# Nanobody edits against the basic helical face of bS20

## The target surface and the starting nanobody

The surface covered by the binder is a strongly basic face of a helical protein, where arginines and lysines surround small patches of leucine, isoleucine and alanine. The target is small ribosomal subunit protein bS20 from Myxococcia, possibly one domain of it; bS20 proteins bind ribosomal RNA, which fits so basic a surface. The binder is a nanobody of 117 residues.

No binding was measured: every structure and every outcome below is the output of a structure prediction model.

Target sequence: MANHKSALKRNRQNIKRREANRVLRSGMRTQLKKAREEIQKGGADWKEGEVKAAVRSLAAMAQKGILKRTTASRRISRLMKAANAS

Starting nanobody sequence: QVQLVESGGGLVQSGDSLRLSCTASGRISDFFGMGWYRQAPGKRRELVADIILGGFTHYADSVKGRFTISRDNTKDTVYLQMNSLKPEDTAVYYCNAESLDDSDSYWGKGTQVTVSS

The two are predicted to dock like this:
């Protein structure tokens, strides 16, 4: 059974982890919006620029467990297809 | 929490058209994507069509050339135009939205589409 000091430590660690994850998700959101703009302008290349950065961000979030791997893989595939069609 | 409300379902004849609408309680430009799934009795829910960031669309093979997905960001609404309907298209149609920054998604309650011969 956890004592009072152990419970306080776990709570502080949980708060810190949730805050770090919020920062990571906010960064991914920003990167996805930049990729959207690049694709909408046309001539996007998923191997360069904002689409590449978004693909890398999705992969990193899956590796960190912030996204499910299947979700990240599907979204990466759809971004690459969207960029190729632009 | 995002809420999705479908409308436009009904009973039609084979060869008819229907247009489904799905209105979101939030800005649809802030989702990774939105789309339509359908489920017939005794079958698994299947993707029909979706539209993702940048306005790019994907369709199930069974509906290509007959169905068209579109969106109106000013109304936060996604549409599914269903032409040349077949009895095999009979199902409950569900609107789905995917969160931009996590793996979460949101579902509407569904709208029944029934196509008689």
């Amino acid at each position: 059974m956890a004592n009072h000091k152990s419970a306080l430590k776990r709570n502080r660690q949980n708060i810190k982890r949730r805050e770090a994850n919020r920062v990571l998700r906010s960064g991914m959101r920003t990167q996805l919006k930049k990729a959207r703009e690049e694709i909408q302008k046309g001539g996007a290349d998923w191997k360069e620029g904002e689409v590449k950065a978004a693909v890398r961000s999705l992969a990193a979030m899956a590796q960190k467990g912030i996204l499910k791997r299947t979700t990240a893989s599907r979204r990466i595939s759809r971004l690459m297809k969207a960029a190729n069609a632009s | 929490q995002v809420q999705l409300v479908e409308s436009g379902g009904g009973l039609v004849q084979s060869g008819d058209s229907l247009r489904l609408s799905c209105t979101a309680s939030g800005r649809i430009s802030d989702f990774f994507g939105m789309g339509w799934y359908r489920q017939a009795p005794g079958k698994r829910r299947e993707l029909v069509a979706d539209i993702i960031l940048g306005g790019f669309t994907h369709y199930a093979d069974s509906v290509k050339g007959r169905f068209t997905i579109s969106r109106d960001n000013t109304k936060d609404t996604v549409y599914l135009q269903m032409n040349s309907l077949k009895p095999e298209d009979t199902a409950v149609y569900y609107c789905n939205a995917e969160s931009l920054d996590d793996s979460d998604s949101y579902w509407g309650k569904g709208t029944q589409v029934t196509v008689s011969s």

Residues are numbered sequentially along each chain, not by an antibody scheme.

In the starting model, all three CDRs of the binder touch the target. In CDR1, D30 forms salt bridges with target R29 and K33, and F32 packs on R75 and L79. In CDR2, D50 pairs with R78, L53 lies on L32 and R36, and F56 covers I39, A82, A85 and S86. In CDR3, E98 and D101 pair with arginines, L100 fills a site between R29, L32 and K33, and S103 hydrogen-bonds to the backbone of K68. This design is the first current lead.

## L100D

Mutant L100D, scored against the target, shows a large predicted loss in affinity, and the lead stands. L100 sits in CDR3, packing on target R29, L32 and K33 while its backbone hydrogen-bonds to R75. With aspartate, the model has no reliable placement for the binder, so new contacts cannot be read. A plausible reason is that a small charged group cannot replace leucine's greasy contact with L32.

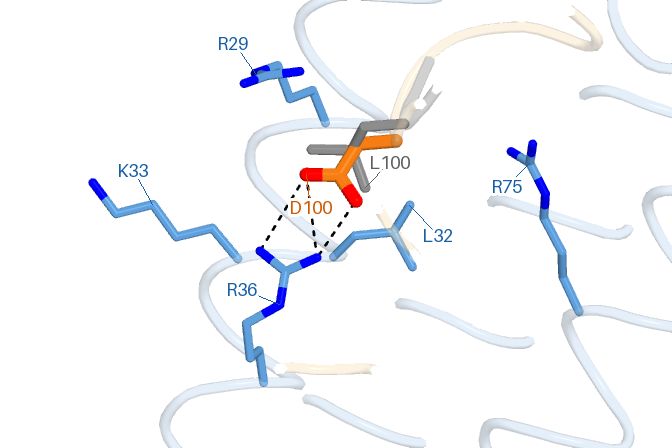
L100D in close-up, with the old side chain in gray, the new one in orange and target residues R29, L32, K33, R36 and R75 in blue. Dashes in these pictures mark polar contacts in a single prediction; the text goes by what most predictions agree on, which may be fewer bonds.

## F32A

When F32A is introduced into the current lead, predicted binding declines sharply, and the edit is dropped. F32, in CDR1, lays its ring on target R75 and L79. The alanine mutant again has no trustworthy pose. Alanine probably offers too little surface to replace the ring.

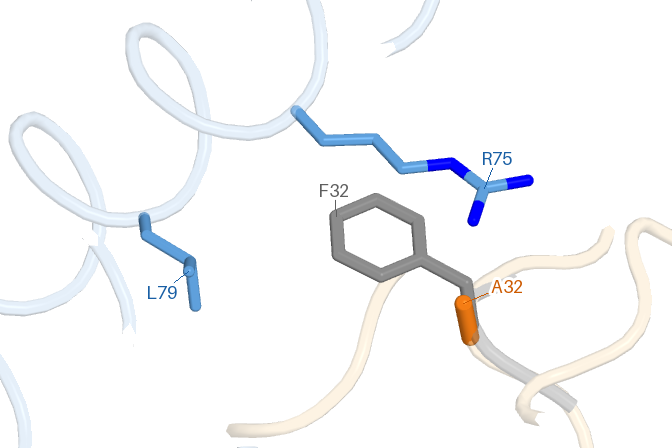
F32A, with the mutant laid onto the earlier design's pose, beside target residues R75 and L79.

## F56M with S103E

Together, F56M and S103E render the binder less potent by prediction, and the lead is unchanged. In CDR2, F56 packs on target I39, A82, A85 and S86, whereas M56 touches only K81 and A82. In CDR3, E103 keeps the side-chain hydrogen bond to the backbone of K68 and adds packing on L67. The narrower contact at position 56 may contribute, but the two edits cannot be separated here.

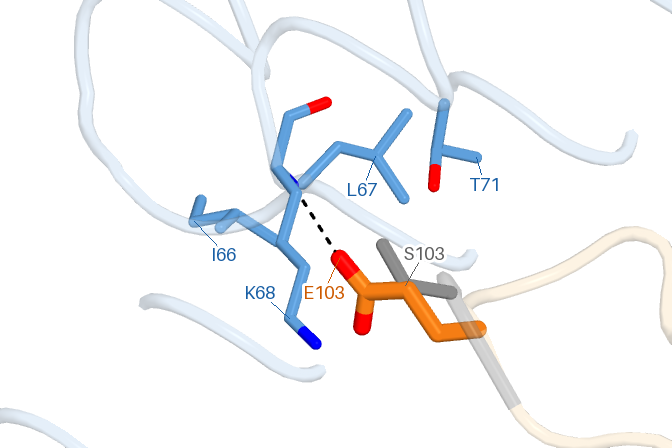
S103E in close-up, with target residues I66, L67, K68 and T71.

## F56Y

The F56Y mutant is predicted to show stronger binding than the current lead, and it becomes the new lead. Y56 packs on target K81, A82 and A85, giving up the phenylalanine's contacts with I39 and S86. Elsewhere, L53 loses its packing on L32. The predicted gain therefore does not come from a longer list of contacts. One inference is that tyrosine keeps the aromatic ring while its hydroxyl better suits a site beside a charged lysine.

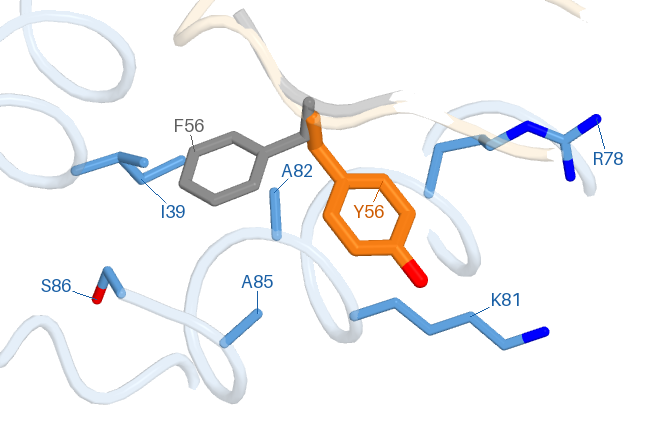
F56Y in close-up, with target residues I39, R78, K81, A82, A85 and S86.

## L53F

Mutant L53F, scored against the target, shows a predicted loss in affinity, so leucine stays. In the current lead, L53 of CDR2 packs on target R36. F53 keeps that contact and adds L79, yet S103, over in CDR3, no longer packs on K68 and T71. The bulkier ring may fit only at the expense of contacts elsewhere.

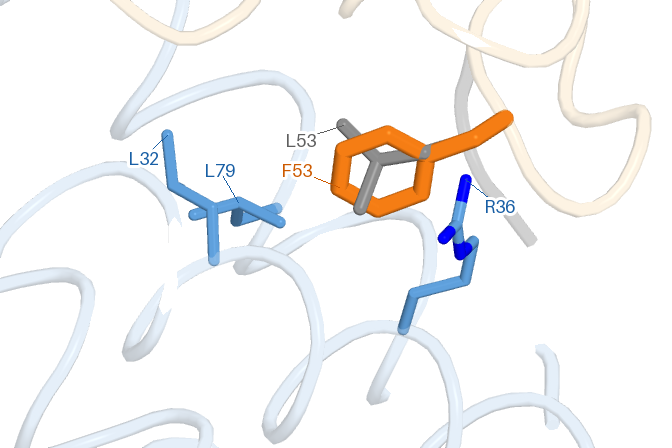
L53F in close-up, with target residues L32, R36 and L79.

## Y56S

When Y56S is introduced into the current lead, predicted binding drops by a large margin, and Y56 is kept. The tyrosine packs on target K81, A82 and A85; the serine only grazes K81 and A85. Serine has a hydroxyl too, but no ring, so the likely problem is lost contact area.

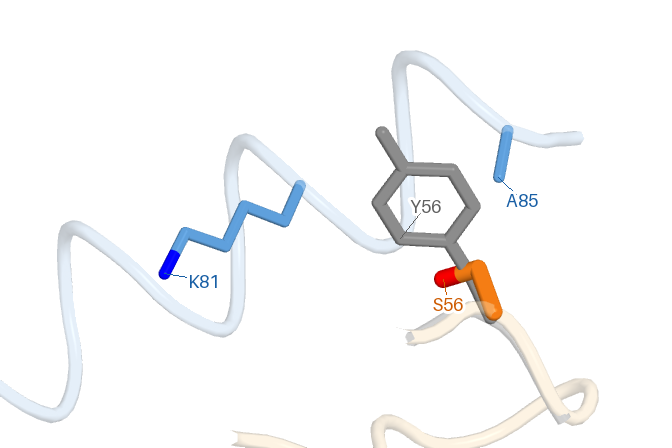
Y56S, with the old binder laid onto the new pose, beside target residues K81 and A85.

## D50Y with G54L

D50Y and G54L together render the binder far less potent by prediction, and neither is carried forward. Both positions are in CDR2. D50 forms a salt bridge with target R78, while G54 only skims R36, I39 and Q40. In the mutant the binder settles elsewhere: Y50 packs on target W46, and L54 on A62, R69 and A72. Replacing an acid that faces an arginine with a neutral ring is a plausible cause, but the share of each edit is unknown.

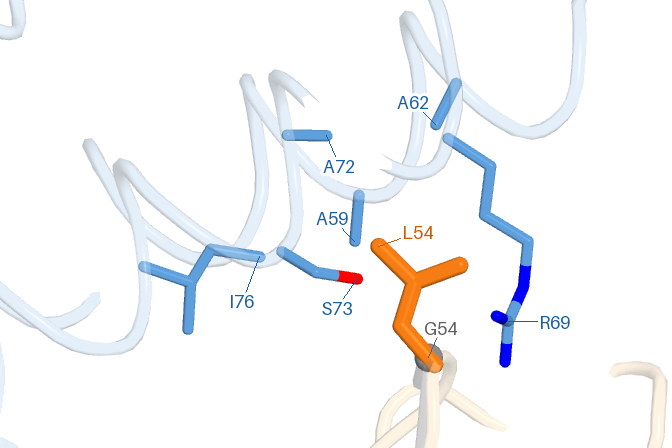
G54L, with the old binder laid onto the new pose, beside target residues A59, A62, R69, A72, S73 and I76.

## L100T

The L100T mutant is predicted to show much weaker binding than the current lead, which is retained. T100 keeps the backbone hydrogen bond to target R75 and still packs on R29, but loses L32 and K33. Threonine is smaller and more polar than leucine, so it probably fills this site poorly.

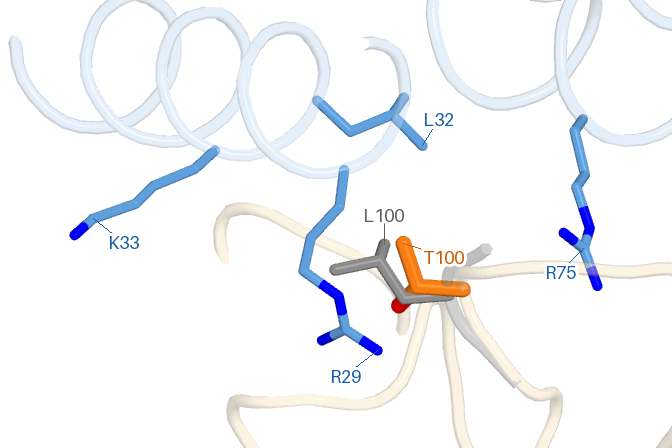
L100T in close-up, with target residues R29, L32, K33 and R75.

## S103M

Mutant S103M, scored against the target, shows a large predicted loss in affinity, and S103 stays. The serine's side chain hydrogen-bonds to the backbone of target K68 and packs on K68 and T71. M103 packs on R25 instead. Around it, D101 trades its salt bridge with R29 for a backbone hydrogen bond to R25, D102 moves its backbone bond from R75 to R25, and H58 gains a hydrogen bond to R78. Methionine's side chain cannot make serine's hydrogen bond, which may be what unsettles the loop.

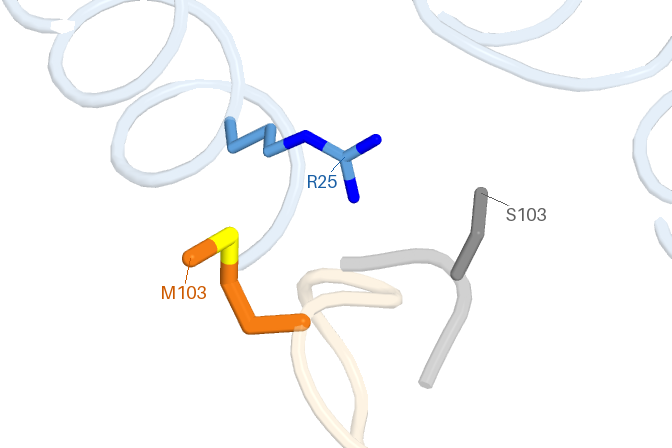
S103M, with the old binder laid onto the new pose, beside target residue R25.

## G54A

When G54A is introduced into the current lead, predicted binding holds about steady, and the lead is left as it was. A54 packs on target I39 and Q40, where glycine made only slight contact. Meanwhile, D101 loses its salt bridge with R29. The small gain in packing and the lost charge pair may roughly cancel.

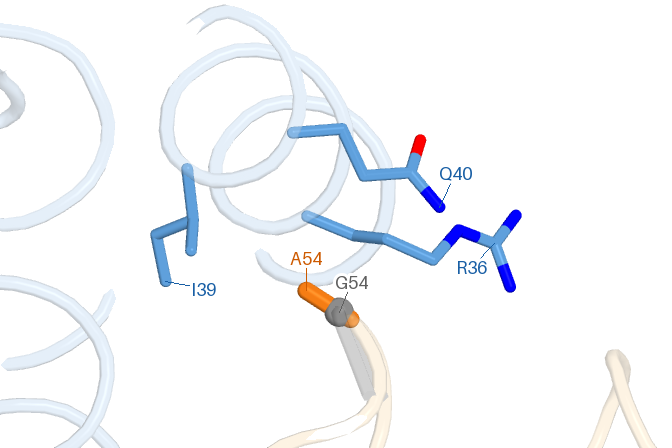
G54A in close-up, with target residues R36, I39 and Q40.

## L100D in the current lead

L100D, now made alongside Y56, renders the binder far less potent by prediction, and it is not kept. This time the pose can be read. D100 retains packing on target R29 and L32 and the backbone hydrogen bond to R75, and it gains a salt bridge with R36, but it loses K33. Nearby, F32 loses L79, L53 gains L79 and A82, and the backbone of F31 bonds to R36. The new charge pair apparently does not make up for leucine's hydrophobic bulk.

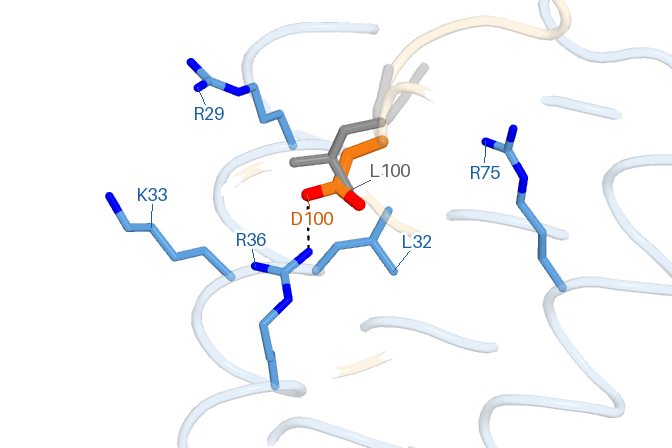
L100D in close-up, with target residues R29, L32, K33, R36 and R75.

## D102N with S103N

The mutant carrying D102N and S103N is predicted to show weaker binding than the current lead, which remains in place. N102 keeps its backbone hydrogen bond to target R75. N103 hydrogen-bonds to the backbone of both I66 and K68 and packs on L67 and K68, but loses T71. D30 even gains a salt bridge with R29. These contacts do not clearly explain the decline, nor do they show which edit matters.

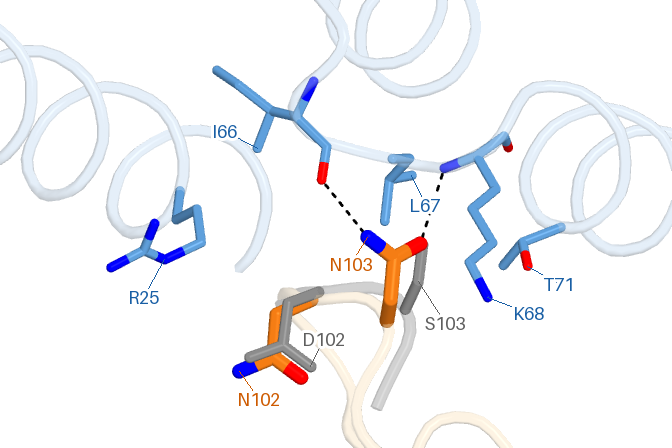
S103N and D102N in close-up, with target residues R25, I66, L67, K68 and T71.

## S99V

Mutant S99V, scored against the target, shows a predicted loss in affinity, and the serine is retained. Position 99, in CDR3, meets target R75 through its backbone, and V99 keeps that hydrogen bond. The losses are at its neighbors: F32 no longer packs on L79, nor S103 on T71. Valine's extra bulk may push the surrounding loops slightly out of place.

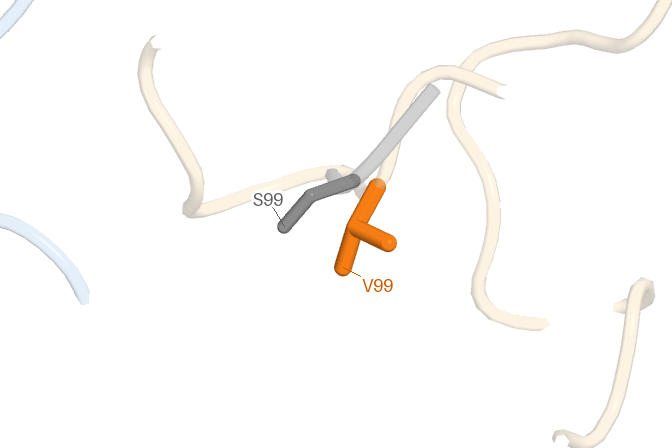
S99V in close-up, with no target residue close enough to be drawn.

## S99G with D102T

When S99G and D102T are introduced together into the current lead, predicted binding improves, and the pair defines the new lead. Both residues keep their backbone hydrogen bonds to target R75. In CDR1, D30 gains packing and a salt bridge with R29. A smaller residue at 99 may let the loops settle better, but the pair was made together, so neither edit can be credited alone.

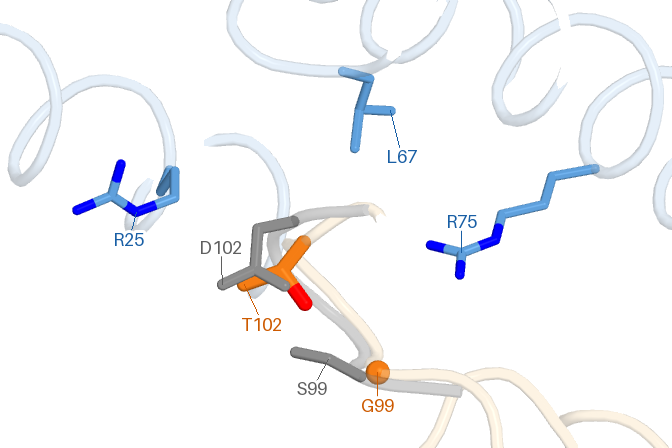
D102T and S99G in close-up, with target residues R25, L67 and R75.

## F32W with T102W

F32W and T102W together render the binder far less potent by prediction, and both are discarded. In the current lead, F32 packs on target R75, R78 and L79, and the backbone of T102 bonds to R75. The double mutant has no dependable pose. Two large indoles may simply be too bulky here, though which one does the harm is unresolved.

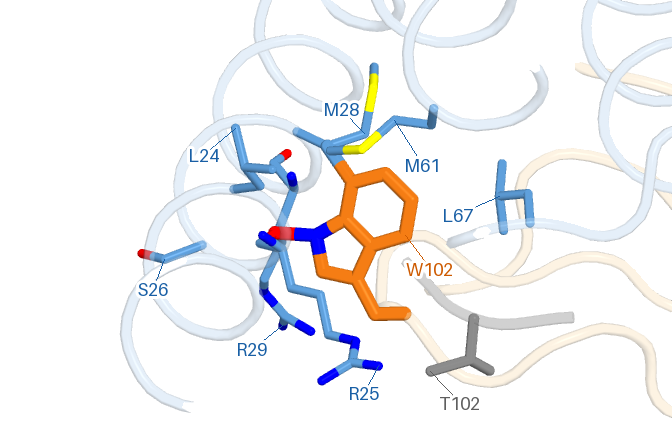
T102W in close-up, with target residues L24, R25, S26, M28, R29, M61 and L67.

## F32Q

The F32Q mutant is predicted to show much weaker binding than the current lead, so phenylalanine stays. Q32 hydrogen-bonds to the backbone of target R75 and still packs on R75 and R78, but L79 is lost and the pose shifts. S29 loses its backbone bond to R36, and D30 its contacts with R29, while Y37 gains R74 and I52 gains K81 and A82. A polar amide is probably a poor substitute for an aromatic ring here.

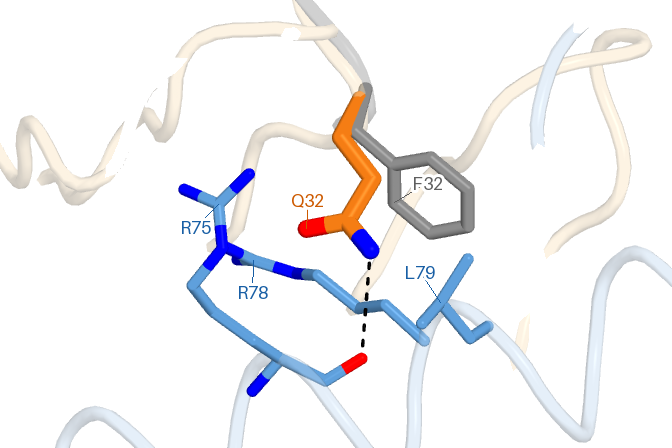
F32Q, with the old binder laid onto the new pose, beside target residues R75, R78 and L79.

## S103P

Mutant S103P, scored against the target, shows a large predicted loss in affinity, and the lead keeps S103. P103 packs on target L67 but loses the hydrogen bond to the backbone of K68 and the packing on K68 and T71. D30 also loses its packing on R29 and its salt bridge with K33. Proline's side chain has no group to make the serine's hydrogen bond, a likely part of the cost.

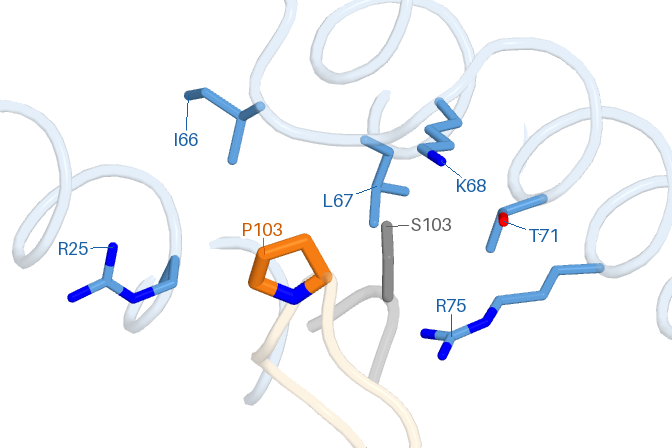
S103P in close-up, with target residues R25, I66, L67, K68, T71 and R75.

## L53Y with S103L

When L53Y and S103L are introduced into the current lead, predicted binding declines by a large margin, and the lead holds. L53 packs on target L32, R36 and L79 in the lead. In the mutant the binder adopts a different pose, with Y53 on A59 and I76 and L103 making no lasting contact with the target. Leucine at 103 cannot form serine's side-chain hydrogen bond, but the separate effects remain unknown.

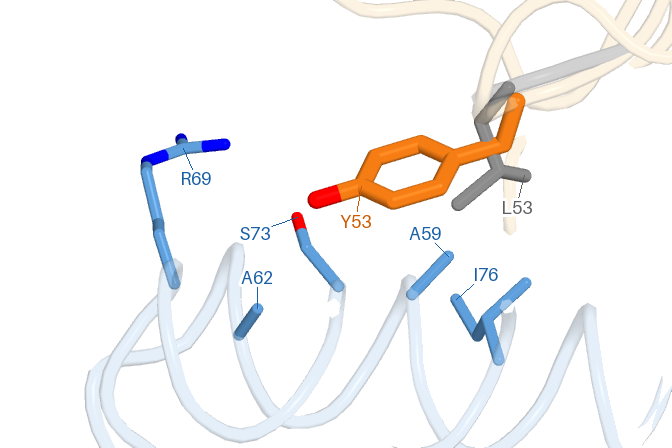
L53Y, with the old binder laid onto the new pose, beside target residues A59, A62, R69, S73 and I76.

## D50E with S105D

D50E and S105D together render the binder more potent by prediction, and both are carried forward. E50 forms salt bridges with target R74 and R78, where D50 reached only R78. E98 also gains a salt bridge with R78. D105, like the serine before it, has no steady contact with the target. Glutamate's longer side chain may help it serve two arginines, though any contribution from S105D is not isolated.

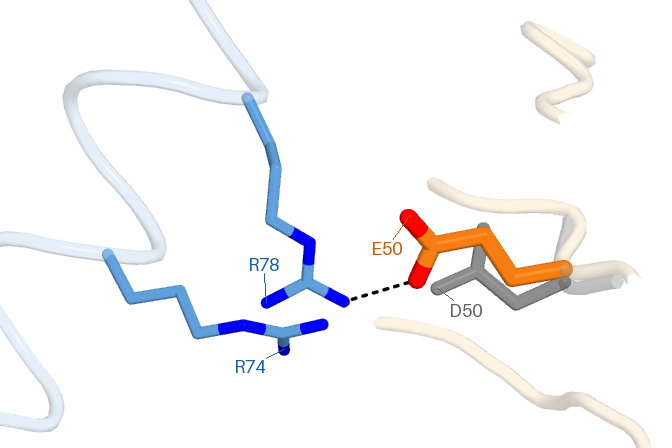
D50E in close-up, with target residues R74 and R78.

## The final design

The last lead is the best design overall, and it is predicted to bind far better than the starting nanobody. It carries D50E, F56Y, S99G, D102T and S105D, and its modelled interface is confident.

Final nanobody sequence: QVQLVESGGGLVQSGDSLRLSCTASGRISDFFGMGWYRQAPGKRRELVAEIILGGYTHYADSVKGRFTISRDNTKDTVYLQMNSLKPEDTAVYYCNAEGLDTSDDYWGKGTQVTVSS

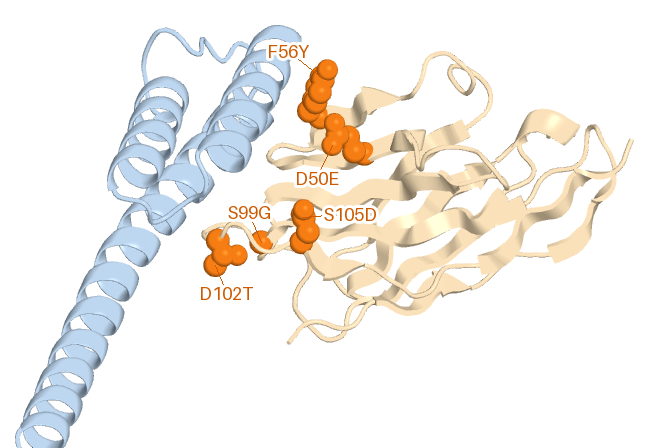
The whole final complex, with the target in pale blue, the binder in pale orange and the side chains that differ from the start as orange spheres.

## What this target wants from a binder

The predictions favor acids facing the target's arginines. Position 50 does best as glutamate, though that edit came with S105D. D30, E98 and D101 also form salt bridges in the final model; they were never varied, so their value is inferred from contacts alone.

Charge does not help everywhere. Position 100 favors leucine against R29, L32 and K33: aspartate and threonine both fare far worse, even when aspartate gains a salt bridge. Position 32 favors phenylalanine on R75 and R78; alanine and glutamine fail by a large margin, and tryptophan fails in company with T102W. Position 53 favors leucine, since phenylalanine is worse, as is tyrosine when paired with S103L.

Position 56 wants an aromatic ring over K81, A82 and A85, with tyrosine ahead of phenylalanine. Serine is far too small, and methionine does worse alongside S103E.

Position 103 favors serine, whose side chain bonds to the backbone of K68. Methionine and proline each lose that bond and fare far worse. Glutamate and asparagine keep it but still appear in weaker pairs, so the bond alone is not enough.

Positions 99 and 102 contribute backbone hydrogen bonds to R75. Valine at 99 is unfavorable, while glycine at 99 and threonine at 102 are favored as a pair. Position 54 tolerates alanine without benefit. Overall, the predictions advise against bulk at 99, polar replacements at 32 and 100, and loss of the ring at 56.